# Mutations in a minibinder against a Clan AA aspartic protease

The target is a Clan AA aspartic protease from a Poribacteria bacterium.

Target sequence: MIIGKIRADQEAVIELEVVGLNHNEKVEVVIDTGFTGFLMLPSDLIKRLGLQLIGNRRAILGDGSPVSFDLYLAKVVWHGRTRDVPALGAKHDGALIGMSMLSGSRAVLEIVPNGTVTIAPLA

Starting binder sequence: SIRAKSPEEARRLIKELENDIKKIPIYLKENQKLYDKFLAELEAGSRDPEFIKLLLAFFKQIMKDLREAKKRFIRMIKELKEQLANS

Modelled complex:
């Protein structure tokens, strides 16, 4: 059972342990059901942990300008076990967890001040 | 389509696109290795086969996107070179 909380700004957050080359770090991540991927991590955290760069995604925005996101291989503790997942690097942003990471889980959000967030494996 | 504002910008963009194209085979190789690794885990009897199927679909899509990006970058370079030839 993963336990988190509803912050005063209405974000549902959990603590995620990310495995690095020499050490692990725990990071607060926001559950974002509008993000269909796995994980987005701050670039500074990625550098401290030494995560492996495995590619990028390039896109052209509506105004014609290019945008690029670096893609890393991350290892996280999920339901008490390590799990490999792709992670996008975010520039100076917070960390997000998406619907692909939540696959196979029941997430319950009690959306009130200091409400409880629980994530449990589906049978 | 792509258009540069000046010959100097066109030459700069061509160089950037050529560098991007050089990286694509490296990324394709790495993502293929990850795809093959997770496919082997799935076939060997994973504890979480549905999650591995999501990973496989993700790496397959990344490789498709990289191949499509390469084609697009090649077309952009041709357009910029034509612009330079007409200036």
């Amino acid at each position: 059972m993963i336990i988190g909380k509803i912050r005063a700004d209405q974000e549902a957050v959990i603590e995620l342990e990310v495995v690095g080359l020499n050490h692990n770090e725990k990071v607060e991540v926001v559950i974002d059901t509008g993000f269909t991927g796995f994980l987005m991590l701050p670039s500074d955290l990625i550098k401290r942990l030494g995560l492996q760069l495995i590619g990028n995604r390039r896109a052209i925005l509506g105004d014609g300008s290019p945008v690029s996101f670096d893609l890393y291989l991350a290892k996280v503790v999920w339901h008490g076990r390590t799990r490999d997942v792709p992670a996008l690097g975010a520039k100076h942003d917070g960390a997000l967890i998406g619907m692909s990471m939540l696959s196979g889980s029941r997430a319950v959000l009690e959306i009130v001040p200091n409400g409880t967030v629980t994530i449990a494996p589906l049978a | 389509s792509i258009r540069a504002k000046s010959p100097e910008e066109a030459r700069r963009l061509i160089k950037e696109l050529e560098n991007d194209i050089k990286k694509i085979p490296i990324y394709l190789k790495e993502n293929q290795k990850l795809y093959d690794k997770f496919l082997a885990e799935l076939e060997a009897g994973s504890r979480d086969p549905e999650f591995i199927k999501l990973l496989l679909a993700f790496f397959k899509q990344i490789m498709k996107d990289l191949r499509e990006a390469k084609k697009r970058f090649i077309r952009m370079i041709k357009e910029l070179k034509e612009q330079l030839a007409n200036s």

Every structure and effect reported here rests on a computed prediction of the interface, not on measurement.

Trial 1. F38V/F51V shrinks two aromatic residues of the starting binder: F38 lies against target D84, and F51 against target F38, R83 and V85. The pair is predicted to be severely damaging, so the start remains the working design. The variant cannot be placed reliably on the target. Valine probably fills too little space at one or both sites.

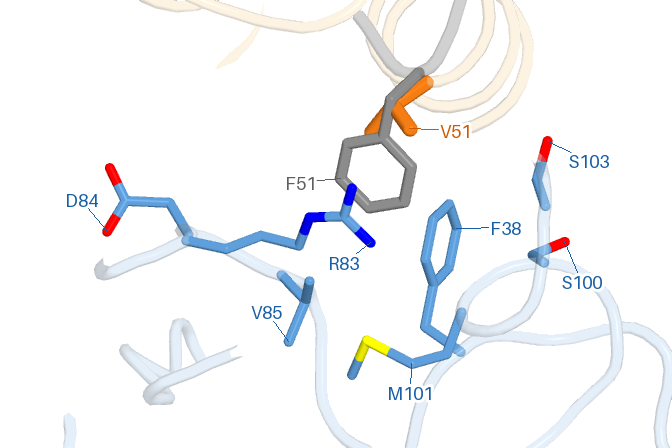
Binder F51V overlaid on the earlier pose near target F38, R83 and V85, with the old side chain gray, the new one orange and target residues blue. In every panel, a dashed line is a polar contact in that particular model; the text follows the consensus of the predictions, so the two can differ.

Trial 2. D48N/F51K alters binder loop residue D48, which forms a salt bridge with target R83, and F51 in helix 2, which also touches that arginine. Severe damage is predicted. No dependable binding position emerges. Removing an acid and adding a lysine beside an arginine plausibly causes repulsion, and lysine is a poor match for the nearby nonpolar side chains.

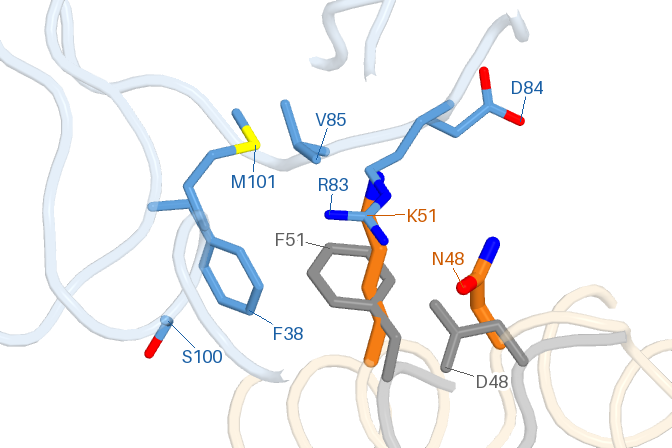
Binder D48N/F51K overlaid on the earlier pose near target F38, R83 and D84.

Trial 3. F51D/F73D puts acids in place of two helix 2 rings, F51 at the patch around target F38 and F73 against target R58. The result is predicted to be strongly damaging. Binder D51 forms a salt bridge with target R83, D73 has no stable partner, and the binder shifts position. The new charge pair apparently cannot replace the lost aromatic contacts.

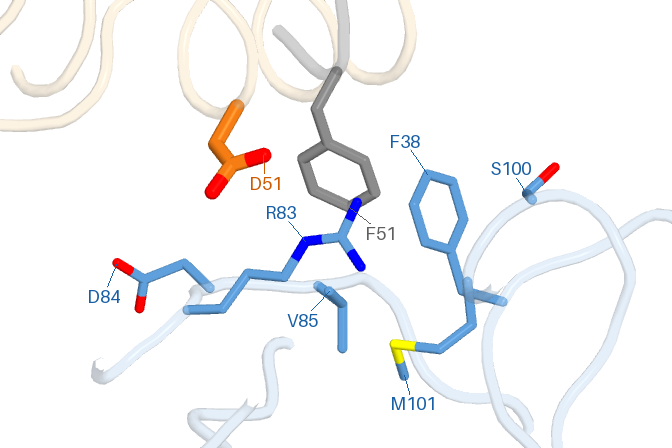
Binder F51D beside target F38, R83 and V85.

Trial 4. E30I replaces a helix 1 glutamate that hydrogen-bonds to target Q52. The mutation is predicted to be advantageous and enters the working design. Binder I30 rests against target I54, while binder F59 loses its contact there. Covering this nonpolar strand residue is probably worth more than a hydrogen bond for which water competes.

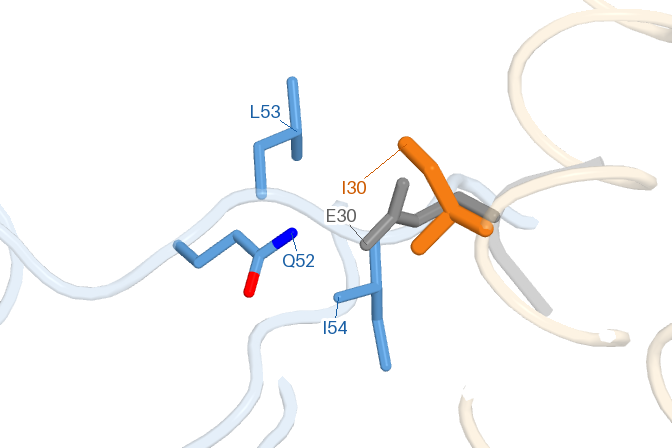
Binder E30I beside target Q52, L53 and I54.

Trial 5. L34R/R47D changes binder L34, which touches target I54, and loop residue R47, which sits against the like-charged target R81. The combination is predicted to be highly damaging. Binder R34 touches target L73 and pairs with target D84, and binder D47 pairs with target R81. Position 34 no longer covers target I54, however, a loss that may outweigh both salt bridges.

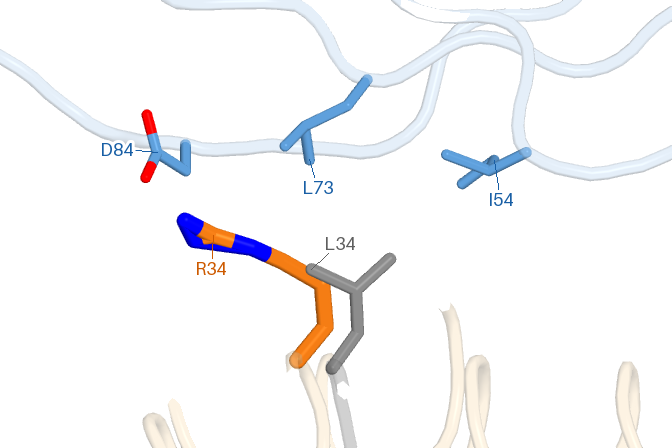
Binder L34R with target I54, L73 and D84.

Trial 6. L55F/I62Q acts on helix 2, where L55 contacts target F38 and I62 contacts target R57 and L71. These mutations are predicted to be damaging. Binder F55 lies along target D84, V85 and P86 instead of target F38, and Q62 keeps only target L71. A displaced hydrophobic contact or the added polarity could be responsible, and the two are not separated.

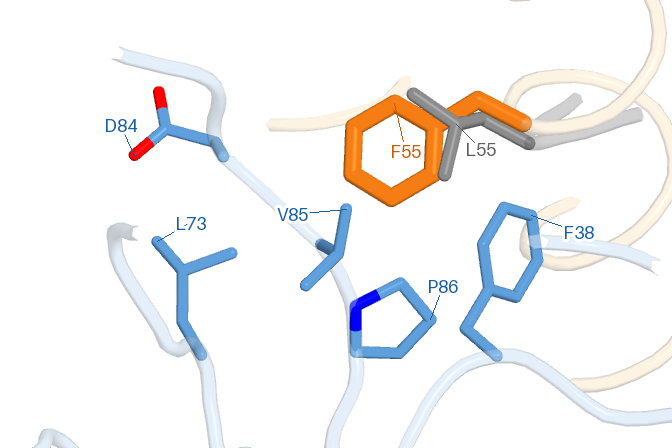
Binder L55F among target F38, D84, V85 and P86.

Trial 7. E9Q/E16I replaces two helix 1 glutamates, neither in lasting contact with the target. The pair is predicted to be advantageous, and both join the working design. Binder Q9 hydrogen-bonds to the backbone of target D63 and G64, and I16 meets target R58 and P66. Binder I2, K5 and L13 also gain contacts with target I60, D63 and P66, respectively. A neutral amide probably approaches the acidic loop more easily, while isoleucine adds nonpolar surface, though neither is tested alone.

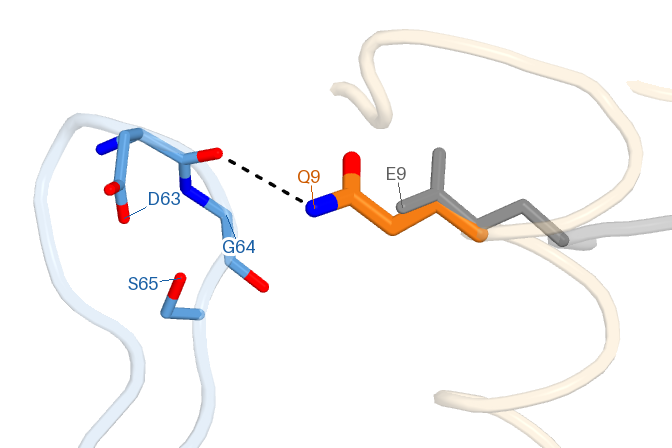
Binder E9Q beside target D63, G64 and S65.

Trial 8. Q9E/F51L restores the acid where binder Q9 bonds to the target backbone, and trims the ring touching target F38, R83 and V85. The variant is predicted to be damaging. Binder E9 only grazes target G64, and L51 loses target V85. Glutamate cannot donate the amide's hydrogen bonds and leucine fills less space, so either change may contribute.

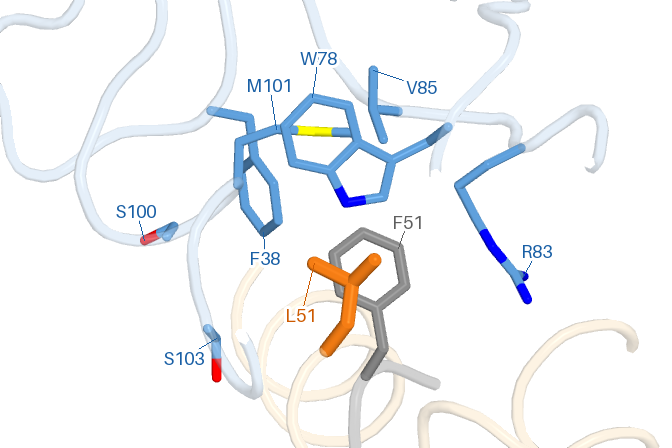
Binder F51L among target F38, W78, R83 and V85.

Trial 9. Y27R/I62V changes binder Y27, which lies along target residues L53 to N56, and I62, which touches target L71. Predicted damage is severe. Binder R27 retains only target G55, V62 scarcely reaches target L71, and binder L13 and F73 lose their contacts. The flat tyrosine ring probably covers the strand better than a flexible arginine, although the shorter valine may share the blame.

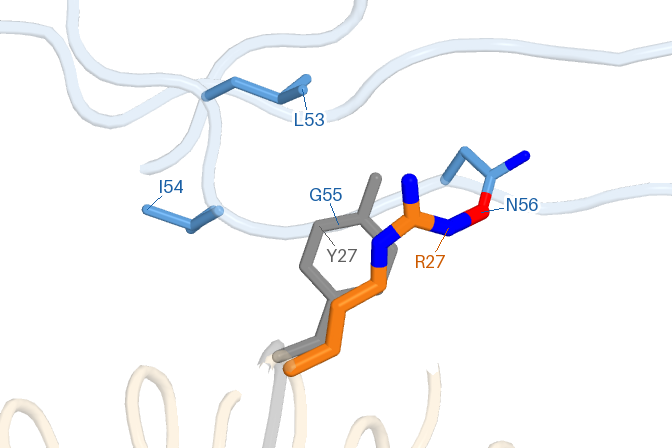
Binder Y27R along target L53, I54, G55 and N56.

Trial 10. L17E/L34F replaces two helix 1 leucines: L17 has no regular target partner, and L34 touches target I54. The pair is predicted to be strongly damaging. Binder F34 spreads over target Q52, I54 and L73, and E17 brushes target I60, but Q9 loses its bond to target D63 and I16 leaves target R58. The bulkier ring or the new charge may disturb how the helix sits.

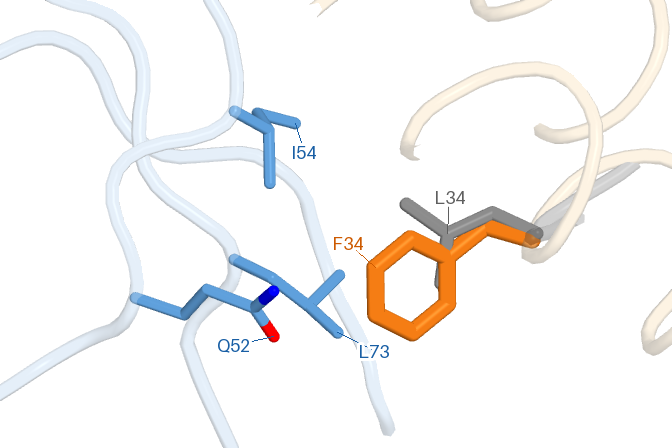
Binder L34F with target Q52, I54 and L73.

Trial 11. N31D/F73Y modifies binder N31, which hydrogen-bonds to the backbone of target I54, and F73, which leans on target R58. These small chemical changes are predicted to be severely damaging. The variant has no reliable placement, so its contacts offer no explanation. Aspartate would fail if the backbone bond needs a donor, but a cost from the tyrosine hydroxyl cannot be excluded.

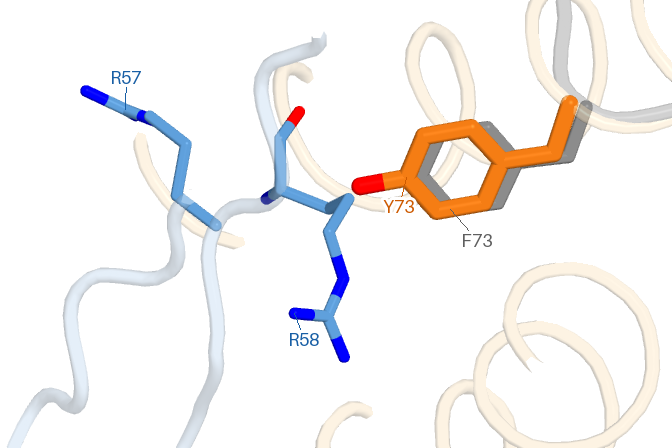
Binder F73Y overlaid on the earlier pose near target R57 and R58.

Trial 12. L13F enlarges a helix 1 residue that rests on target P66. The mutation is predicted to be damaging. Binder F13 reaches target G64 as well as P66, but binder K5 loses target D63, and Q9 loses its bond to that residue and its close fit against target G64. The ring appears to crowd its neighbours off the target loop.

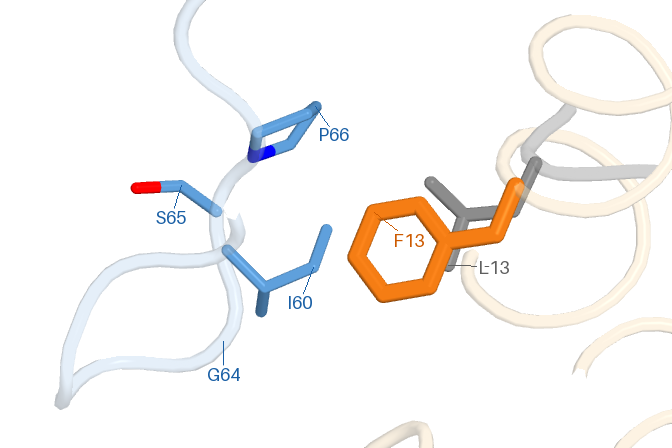
Binder L13F near target I60, G64 and P66.

Trial 13. K5R/D20P changes binder K5, a loop residue touching target D63, and D20, which forms a salt bridge from helix 1 to target R58. A damaging effect is predicted. Binder R5 finds no consistent partner, and P20 touches target R58 without pairing with its charge. Proline also tends to distort helices, which might explain the contacts lost by binder I2, Q9 and L13, though K5R may contribute.

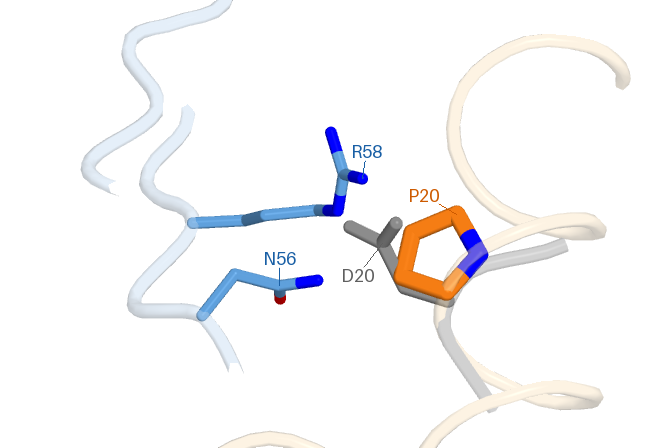
Binder D20P beside target N56 and R58.

Trial 14. F51W enlarges the binder ring that contacts target F38, R83 and V85. It is predicted to be tolerated, with essentially no change, and is not carried forward. W51 keeps target F38 and R83, trades target V85 for W78 and M101, and hydrogen-bonds to the backbone of target D84. These gains may be offset as binder K37 loses its salt bridge to target D84 and binder L55 leaves target F38.

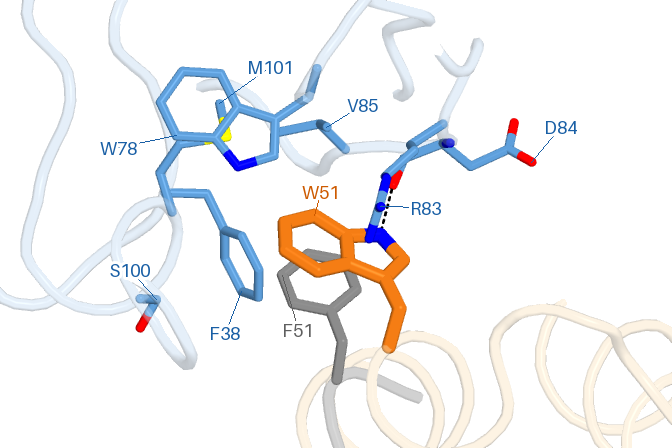
Binder F51W among target F38, W78, D84 and M101.

Trial 15. F51W/I62E combines the same ring enlargement with an acid in place of binder I62, which touches target L71. The pair is predicted to be advantageous, and both enter the working design. Binder W51 repeats its trial 14 contacts, while E62 keeps target L71 and takes over a salt bridge to target R57 from binder D65. Because F51W alone is neutral, the gain points to I62E, at least alongside tryptophan. Glutamate plausibly combines the reach that valine lacks with the charge that glutamine lacks.

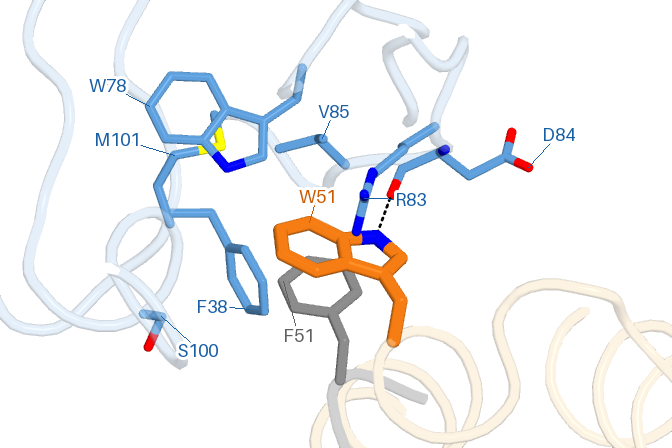
Binder F51W, from the F51W/I62E variant, with target F38, W78, R83 and D84.

Trial 16. F38K replaces the binder's helix 1 phenylalanine that lies against target D84. The mutation is predicted to be tolerated but neutral, and the working design keeps phenylalanine. Binder K38 maintains the contact and adds a salt bridge to the same aspartate. The charge pair probably just compensates for the lost ring.

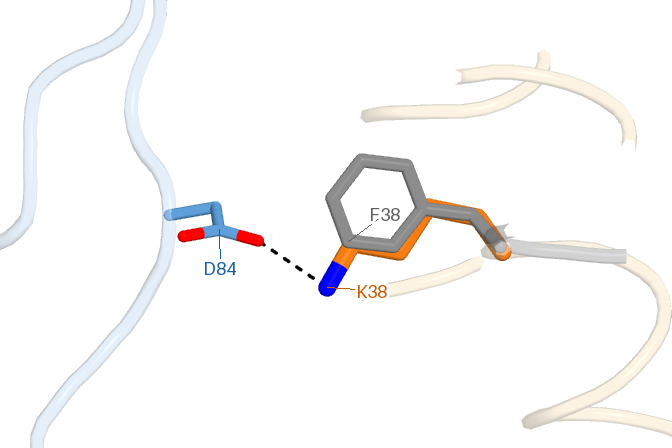
Binder F38K beside target D84.

The best design is that of trial 15, which carries E9Q/E16I/E30I/F51W/I62E. Its predicted advantage over the start is large, and its interface is modelled with confidence.

Final binder sequence: SIRAKSPEQARRLIKILENDIKKIPIYLKINQKLYDKFLAELEAGSRDPEWIKLLLAFFKQEMKDLREAKKRFIRMIKELKEQLANS

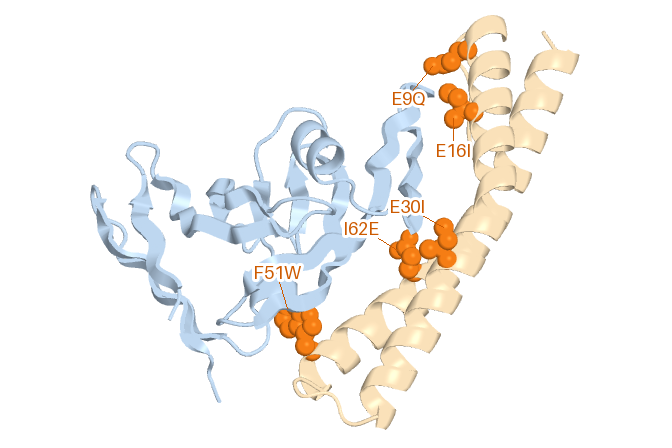
The final complex, with the target pale blue, the binder pale orange and side chains that differ from the start as orange spheres.

The predictions favor a binder that covers two nonpolar areas of this target. Around target I54, they favor aromatic Y27, aliphatic I30 and L34, and an amide at binder position 31 to bond to the backbone. Around target F38, they favor phenylalanine or tryptophan at binder position 51, with binder L55 and F58 covering target P86. At the target's D63 to P66 stretch, the preferred binder residues are a neutral hydrogen-bond donor at 9, leucine over phenylalanine at 13, and a nonpolar side chain at 16.

The favored design also sets binder acids D20, D48 and E62 against target R58, R81 and R83, and R57, respectively, and keeps binder F73 against target R58. Binder position 38 accepts either phenylalanine or lysine. The predictions disfavor small or charged residues at 51, arginine at 27 or 34, a bulky ring at 34, acids at 9, 17, 31 or 73, and proline at 20, although these warnings come from paired mutations. Overall, a new salt bridge appears to help when it preserves the nonpolar contact around it, and not when it replaces that contact.